# A Helical Minibinder Against a Bet v1-like Protein

A β-sheet that displays greasy and charged side chains next to one another poses a problem of fit: a partner must cover the former without stranding the latter. The site studied here, on a Bet v1-like protein from leotiomyceta, was such a surface.

Target sequence: MSLLTVESHITIDKPASEVFNFISTPSNWAGLHPGSARIIGEGITSSAVVGTRFIEVIDDGHRPVFDAHWVITRSVKDEFFQFQFPSDFAHGPFQEIVITYNITAKGEASTAFTRRMVSWVRPGADTSELAAFSENDMHNKYVAGVKARLEAK

Starting binder, 65 residues: MKLTKKEAIERFKKVVKRFSKEFKEAPDADPEEKEALTELFSANVELVGIELREAKEEEKKEKKQ

Structure prediction before any mutation:
């Protein structure tokens, strides 16, 4: 059993509350990464509450569709948002995934945003598929996408 | 997925047993691996807490019927 951690950091020129409201609303995630095709569920078009369950469909057109089954497990307004992919729904190379959003105000219109993924890799996972998911570039594109969308408003 | 109260309690016991084993089997894990394992444990405990709350709410609805 292998553990994998990936962490991405970015500064966004927006107040912490705007960053939090954006990233805690799962319907906003579609298209942040090229493969994030759509979000399916209830309670996903506003800041999602703890216990909200939904599906993020990963479909980049080149690999089998991956359904990420998320549940929101922690939320602290303007500071912290956490969701997980429980082992009941393991797909692709991962048995479990926990994603944590950390938000720190750096000023009235400046926010440090950190996205941290911690995962358990399934026994026998395809090493090339795992490498693709562990590339920092993919995760950095996620946080850059958040910045771009927020700052374009 | 909604669980009964009994099922949520059993899942909690399995979480504790599973992570106790993982922490014992990683005595030489570096600090980053221990932190990651702790994050996974904490997330699993939070999820069971949600499941237990849901089970209590479902039990209340069934008694109301």
């Amino acid at each position: 059993m292998s553990l994998l951690t990936v962490e991405s950091h970015i500064t966004i020129d927006k107040p912490a509350s705007e960053v939090f409201n954006f990233i805690s609303t799962p319907s906003n995630w579609a298209g942040l990464h090229p493969g994030s095709a759509r979000i399916i569920g209830e309670g996903i078009t506003s800041s999602a509450v703890v216990g909200t369950r939904f599906i993020e469909v990963i479909d980049d057109g080149h690999r089998p569709v991956f359904d990420a089954h998320w549940v929101i497990t922690r939320s602290v307004k303007d500071e912290f948002f956490q969701f997980q992919f429980p082992s009941d729904f393991a797909h692709g190379p991962f048995q479990e995934i926990v994603i944590t959003y950390n938000i720190t105000a750096k000023g009235e219109a400046s926010t440090a945003f950190t996205r941290r993924m911690v995962s358990w890799v399934r026994p026998g996972a395809d090493t090339s598929e795992l490498a693709a998911f562990s590339e920092n570039d993919m995760h950095n594109k996620y946080v850059a996408g958040v910045k771009a969308r927020l700052e374009a408003k | 997925m909604k669980l009964t109260k009994k099922e949520a309690i059993e899942r909690f016991k399995k979480v504790v047993k599973r992570f106790s084993k993982e922490f014992k089997e990683a005595p030489d894990a570096d600090p980053e691996e221990k932190e990651a394992l702790t994050e996974l444990f904490s997330a699993n405990v939070e999820l069971v807490g949600i499941e237990l709350r849901e089970a209590k709410e479902e039990e209340k609805k069934e008694k109301k019927q």

The binder's second helix lay across the target's strands, from R53 to W120, while its first helix reached target D88, E96 and W120. All structures and all shifts in binding came from computation, not experiment. Each mutant was built from, and compared with, the incumbent, the best design up to that point. Substitutions always refer to the binder.

## R11N + E46S

This mutant was level with the starting design in the prediction. N11 gave up the salt bridge to target D88, and S46 rested on target T73 instead of R74. Neither original contact seemed indispensable.

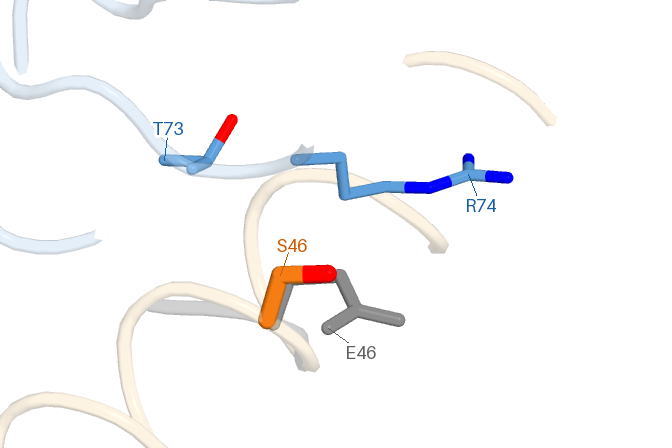
E46S near target T73 and R74, with the old side chain gray, the new one orange and target residues blue. Only one of the repeated predictions is pictured each time, with dashes for its possible hydrogen bonds; the text goes by what most predictions agree on, which may be fewer bonds.

## L40V + L47M

Predicted affinity hardly moved. Valine at 40 preserved the packing on target V118 and W120 and added E96, so a smaller aliphatic group appeared acceptable. M47 kept target V71 but let go of Q84 and P86.

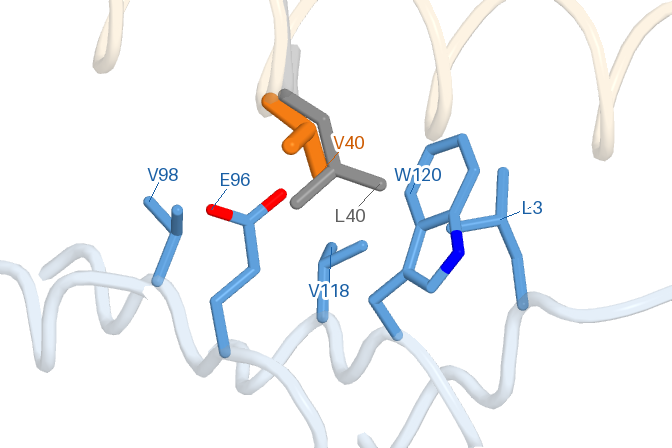
L40V among target L3, E96, V98, V118 and W120.

## E33M + A43V

The pair performed like the incumbent in silico. Residue 33 remained at the fringe, near target L3. V43 extended its packing from target V98 to T73, Q82 and Q84, but binder L47 lost Q84 and I50 lost T73, which may have offset the gain.

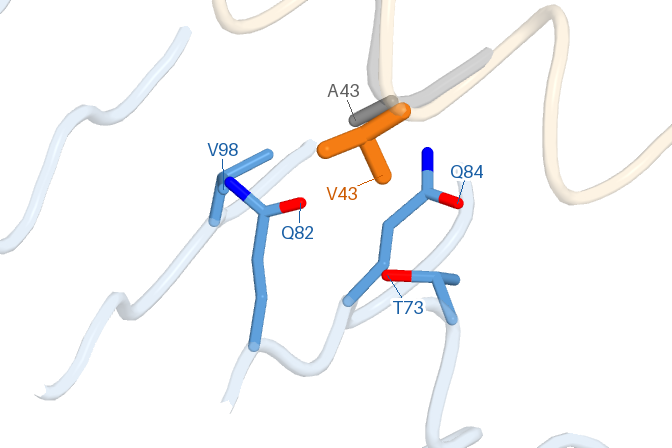
A43V beside target T73, Q82, Q84 and V98.

## E35F + L47Q

This mutant came out behind in the prediction. F35 settled against target R116, while Q47 retained V71 and P86 but lost Q84, and binder I50 slipped off T73. A polar amide may have covered this patch less well than leucine, though either substitution could have been responsible.

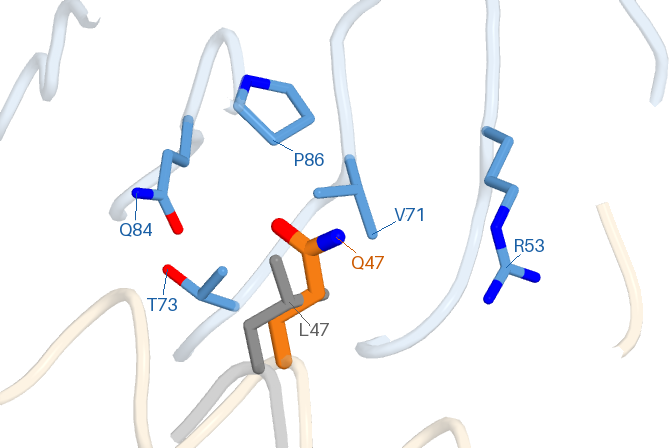
L47Q with target R53, V71, T73, Q84 and P86.

## F19Y + E39T

Predicted affinity was higher, and the mutant became the incumbent. Both substitutions lay near one target strand. In the first helix, Y19 kept the aromatic packing on target W120 and added a hydrogen bond to it. In the second, T39 traded a salt bridge with target R116 for a hydrogen bond and packed on V98 and V118. Threonine, with a hydroxyl beside a methyl, plausibly suited this border between polar and greasy surface, but the two contributions could not be separated.

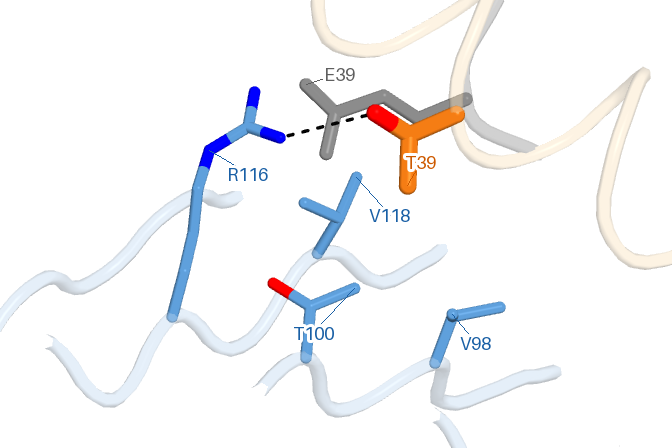
E39T facing target V98, T100, R116 and V118.

## E33D + E54R

The mutant underperformed in silico. D33 still packed on target L3, but R54 replaced a salt bridge to target R53 with a close approach of positive charges. That repulsion was the likelier cause, even though binder E51 took over the salt bridge.

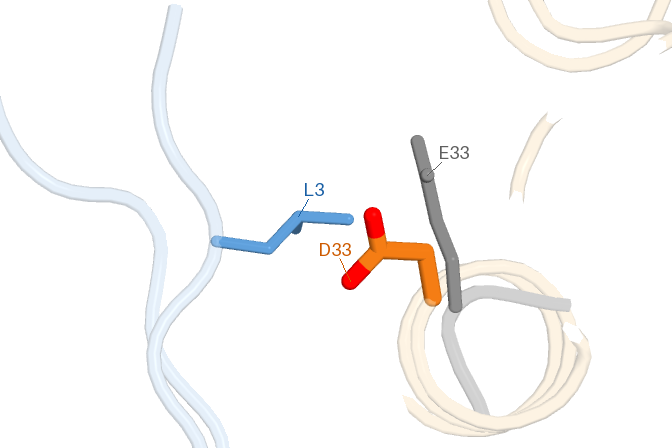
E33D next to target L3.

## L40D + E46Q

These substitutions were predicted to destabilize the complex severely. Aspartate abandoned the leucine's packing on target V118 and W120 and brought a negative charge close to E96. Binder Y19 and E22 also lost W120. Q46 packed on target T73 and R74, so the damage probably arose at position 40.

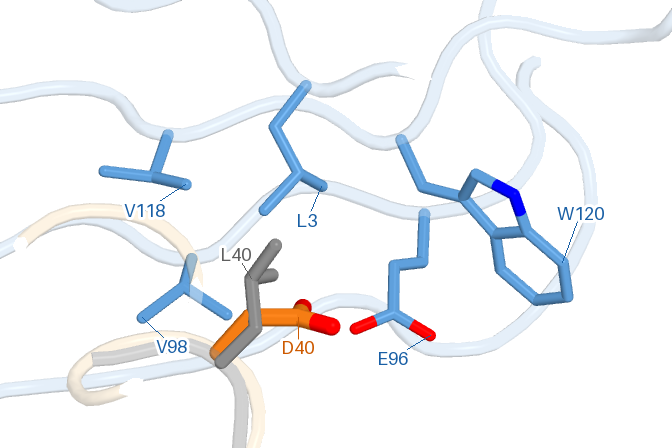
L40D amid target L3, E96, V98, V118 and W120.

## K2E + A43L

Predicted affinity was far lower, and the mutant could not be placed on the target with any confidence. Binder K2 had been in a loop with no lasting target contact, whereas A43 had packed on target V98 and hydrogen-bonded through its backbone to Q84. Leucine may have been too large for so close an approach.

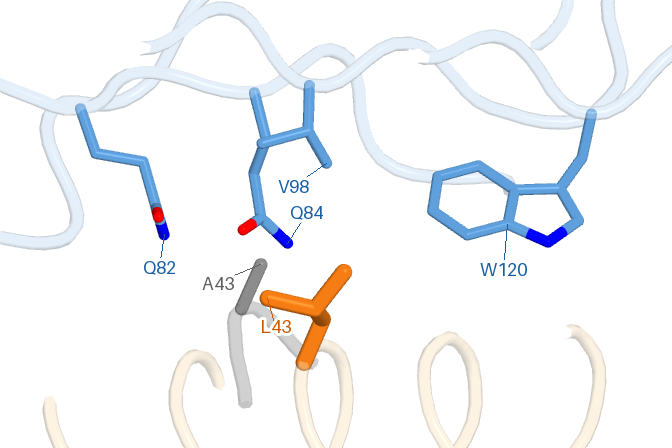
A43L with target Q82, Q84, V98 and W120.

## K2E + E46N

The prediction showed no real difference. E2 stayed clear of the target, and N46 packed on target T73, which the glutamate had only grazed. Because K2E was tolerated here, A43L became the stronger suspect in the preceding mutant.

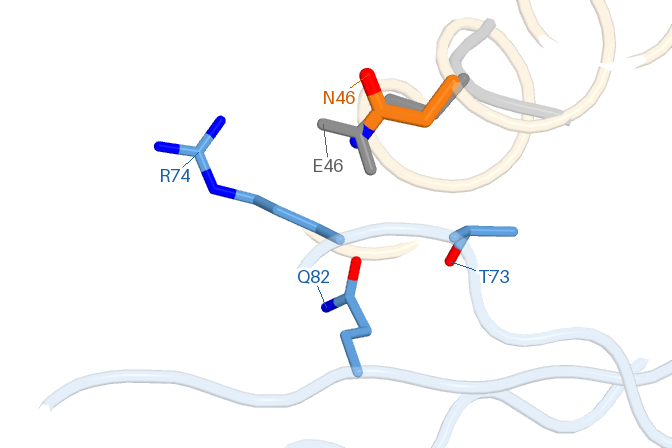
E46N near target T73, R74 and Q82.

## Y19R + E46K

This mutant came out far behind in the prediction. R19 formed a salt bridge with target E96 and still packed on W120, but the tyrosine's hydrogen bond disappeared, as did binder R18's packing on W120 and R11's salt bridge to D88. K46 merely brushed target T73 and put a cation in the neighborhood of R74. Either substitution could have been costly.

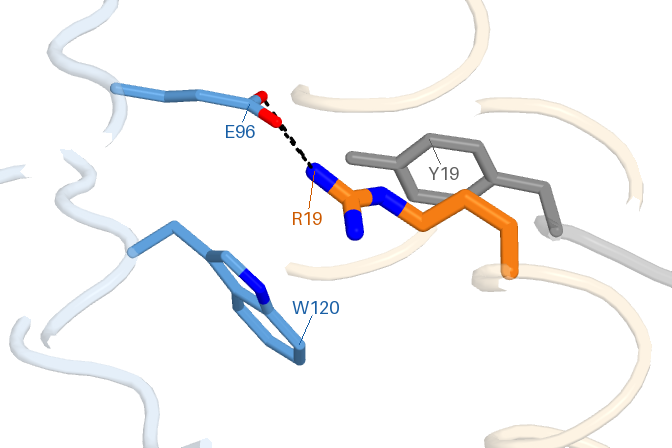
Y19R beside target E96 and W120.

## L40F + E46Q

In silico, the pair underperformed by a wide margin. F40 spread across target E96, I97, V98, V118 and W120, and Q46 hydrogen-bonded to Q82. Yet binder Y19 lost its hydrogen bond to W120 and E33 left L3, suggesting that the ring disturbed its neighbors. E46Q, shared with the L40D mutant, could not be cleared of blame.

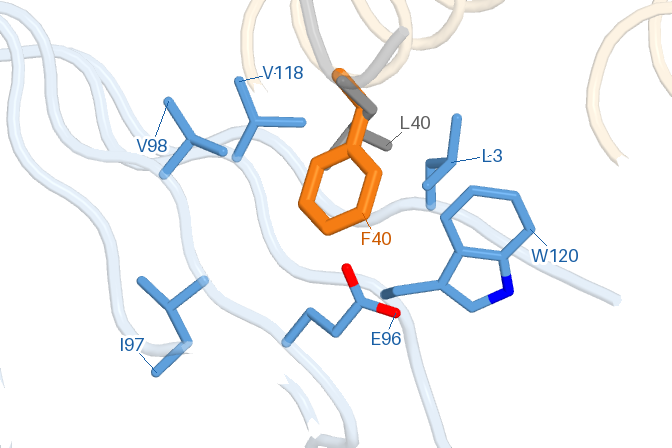
L40F against target L3, E96, I97, V98, V118 and W120.

## E46D + I50V

The two substitutions were predicted to stabilize the complex and were carried forward in a new incumbent. Where glutamate had only skimmed target T73 and R74, the shorter aspartate packed on both, formed a salt bridge with R74 and hydrogen-bonded to Q82. Binder V50 stayed on target G51 and T73 while releasing target V50, and binder T39 lost V98. A better-placed carboxylate was a plausible explanation, although the smaller valine may also have helped.

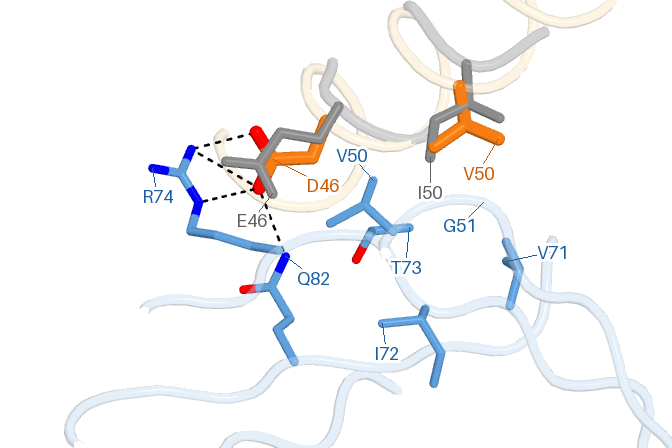
E46D and I50V with target V50, G51, V71, I72, T73, R74 and Q82.

## E33V + E51Y

Predicted affinity was essentially unchanged. V33 loosened the contact with target L3, and Y51 only skirted target R53 and D88. Added hydrophobicity at these margins seemed to find little to cover.

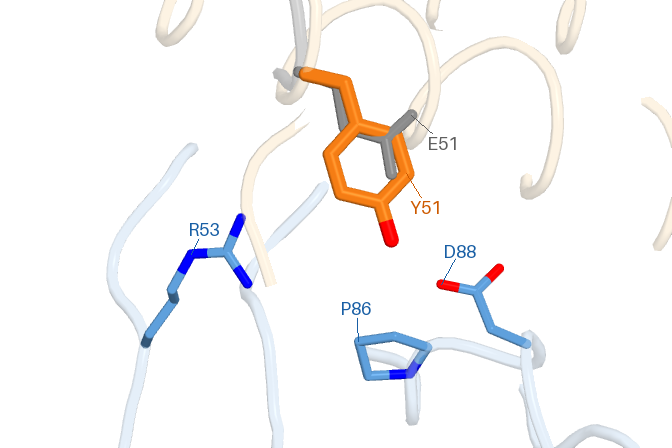
E51Y near target R53, P86 and D88.

## A36L + A43F

The prediction put this mutant far behind. L36 packed on target L3, and F43 reached Q82, T100 and V118 as well as V98. Meanwhile binder E33 lost L3, E35 lost R116, and T39 lost its hydrogen bond to R116. Bulk in place of the alanines may have levered this stretch of helix off the sheet.

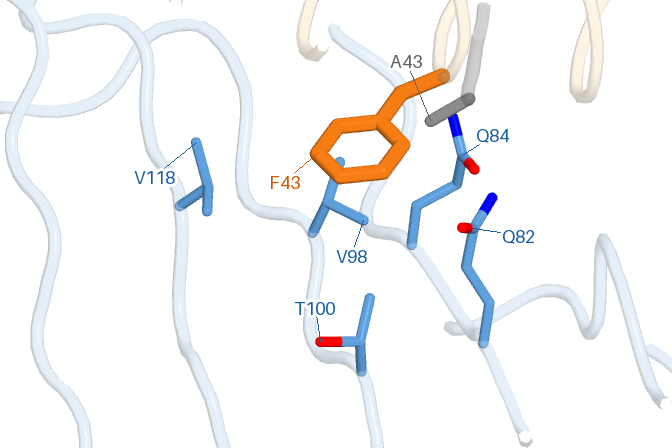
A43F among target Q82, Q84, V98, T100 and V118.

## R18Y + Y19R

Predicted affinity fell steeply. The salt bridge to target E96 passed from position 18 to 19, and Y18 packed on W120, but R19 neither packed on nor hydrogen-bonded to that tryptophan. Binder R11 also lost D88. Evidently the ring and the charge were not interchangeable.

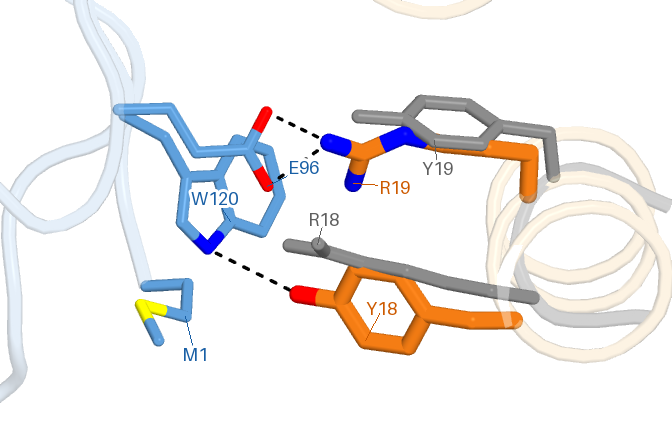
R18Y and Y19R with target M1, E96 and W120.

## R18K + S42I

This mutant matched the incumbent in silico. K18 kept the packing on target W120 without the salt bridge to E96, suggesting that this ion pair contributed little. I42, like the serine, scarcely reached target R74.

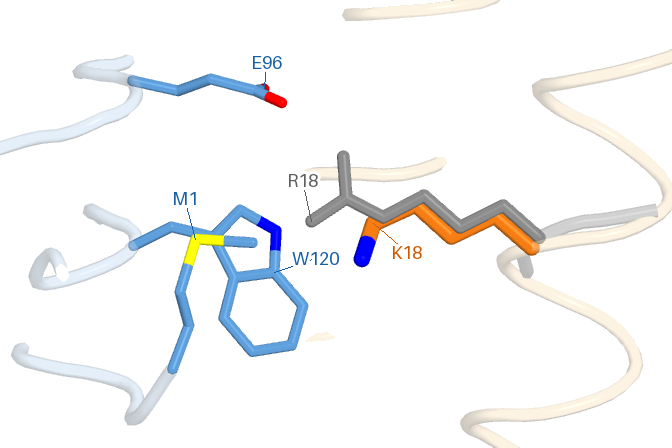
R18K near target M1, E96 and W120.

## L47Q + R53D

The prediction was again about even. Q47 left target T73, packed on P86 and S87, and hydrogen-bonded to the backbone of F85 and S87. The earlier L47Q mutant lacked these bonds, which may here have compensated for losing leucine. Binder residue 53 went from a faint contact with target V50 to no persistent one.

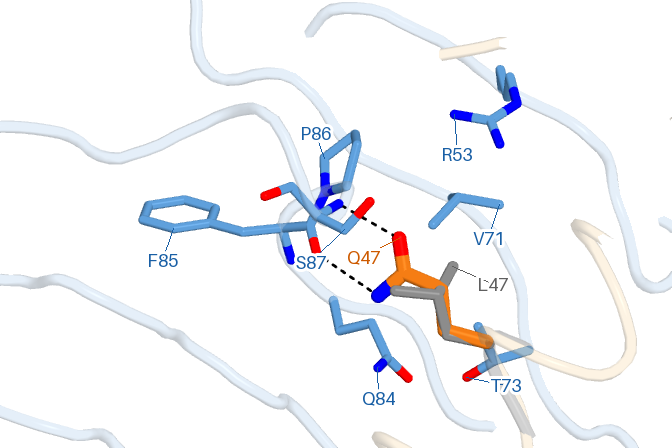
L47Q with target R53, V71, T73, Q84, F85, P86 and S87.

## Y19F + D46E

This double reversion underperformed in silico. Without the hydroxyl, F19 held no stable contact with the target, losing W120 altogether. E46 kept the salt bridge to target R74 and the hydrogen bond to Q82 but left T73. The contacts pointed mainly to position 19, without isolating it.

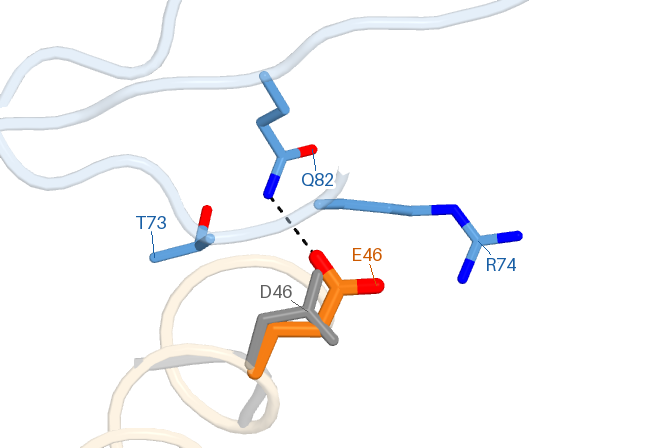
D46E beside target T73, R74 and Q82.

## What the target asked of a binder

The best design was the E46D + I50V mutant, which also carried F19Y + E39T. Its predicted affinity was far higher than that of the starting design, and its interface was modelled with confidence.

Final sequence: MKLTKKEAIERFKKVVKRYSKEFKEAPDADPEEKEALTTLFSANVDLVGVELREAKEEEKKEKKQ

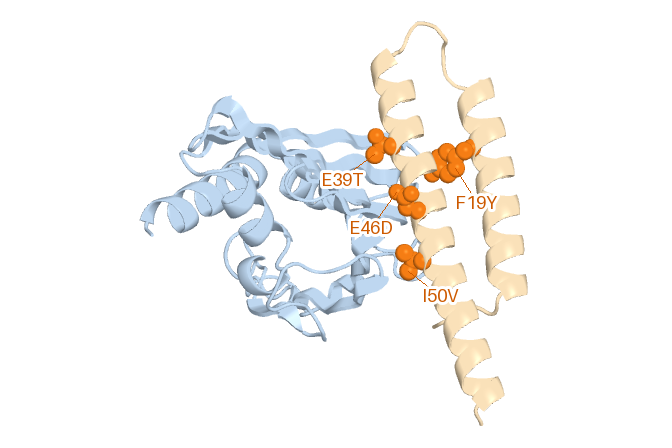
The final complex, with the target pale blue, the binder pale orange and side chains that differ from the start as orange spheres.

The predictions favored a close fit over added bulk. Around target V118 and W120, they favored tyrosine at binder position 19, for packing and hydrogen bonding, and a moderate aliphatic residue at 40, either leucine or valine. Position 43, over target V98, accommodated alanine or valine. Further along the sheet, the preferred design placed leucine at 47 on target T73 and P86, and valine at 50 on G51 and T73.

At the polar borders, the predictions favored threonine at 39 by target R116, aspartate at 46 by R74 and Q82, and glutamate at 54 opposite R53. Binder positions 2, 33, 42, 51 and 53 appeared permissive.

Because substitutions came in pairs, these preferences remained inferences. The features to avoid were those found in mutants with lower predicted affinity: large side chains at 43, aspartate or phenylalanine at 40, arginine at 19, and positive charge facing the target's arginines.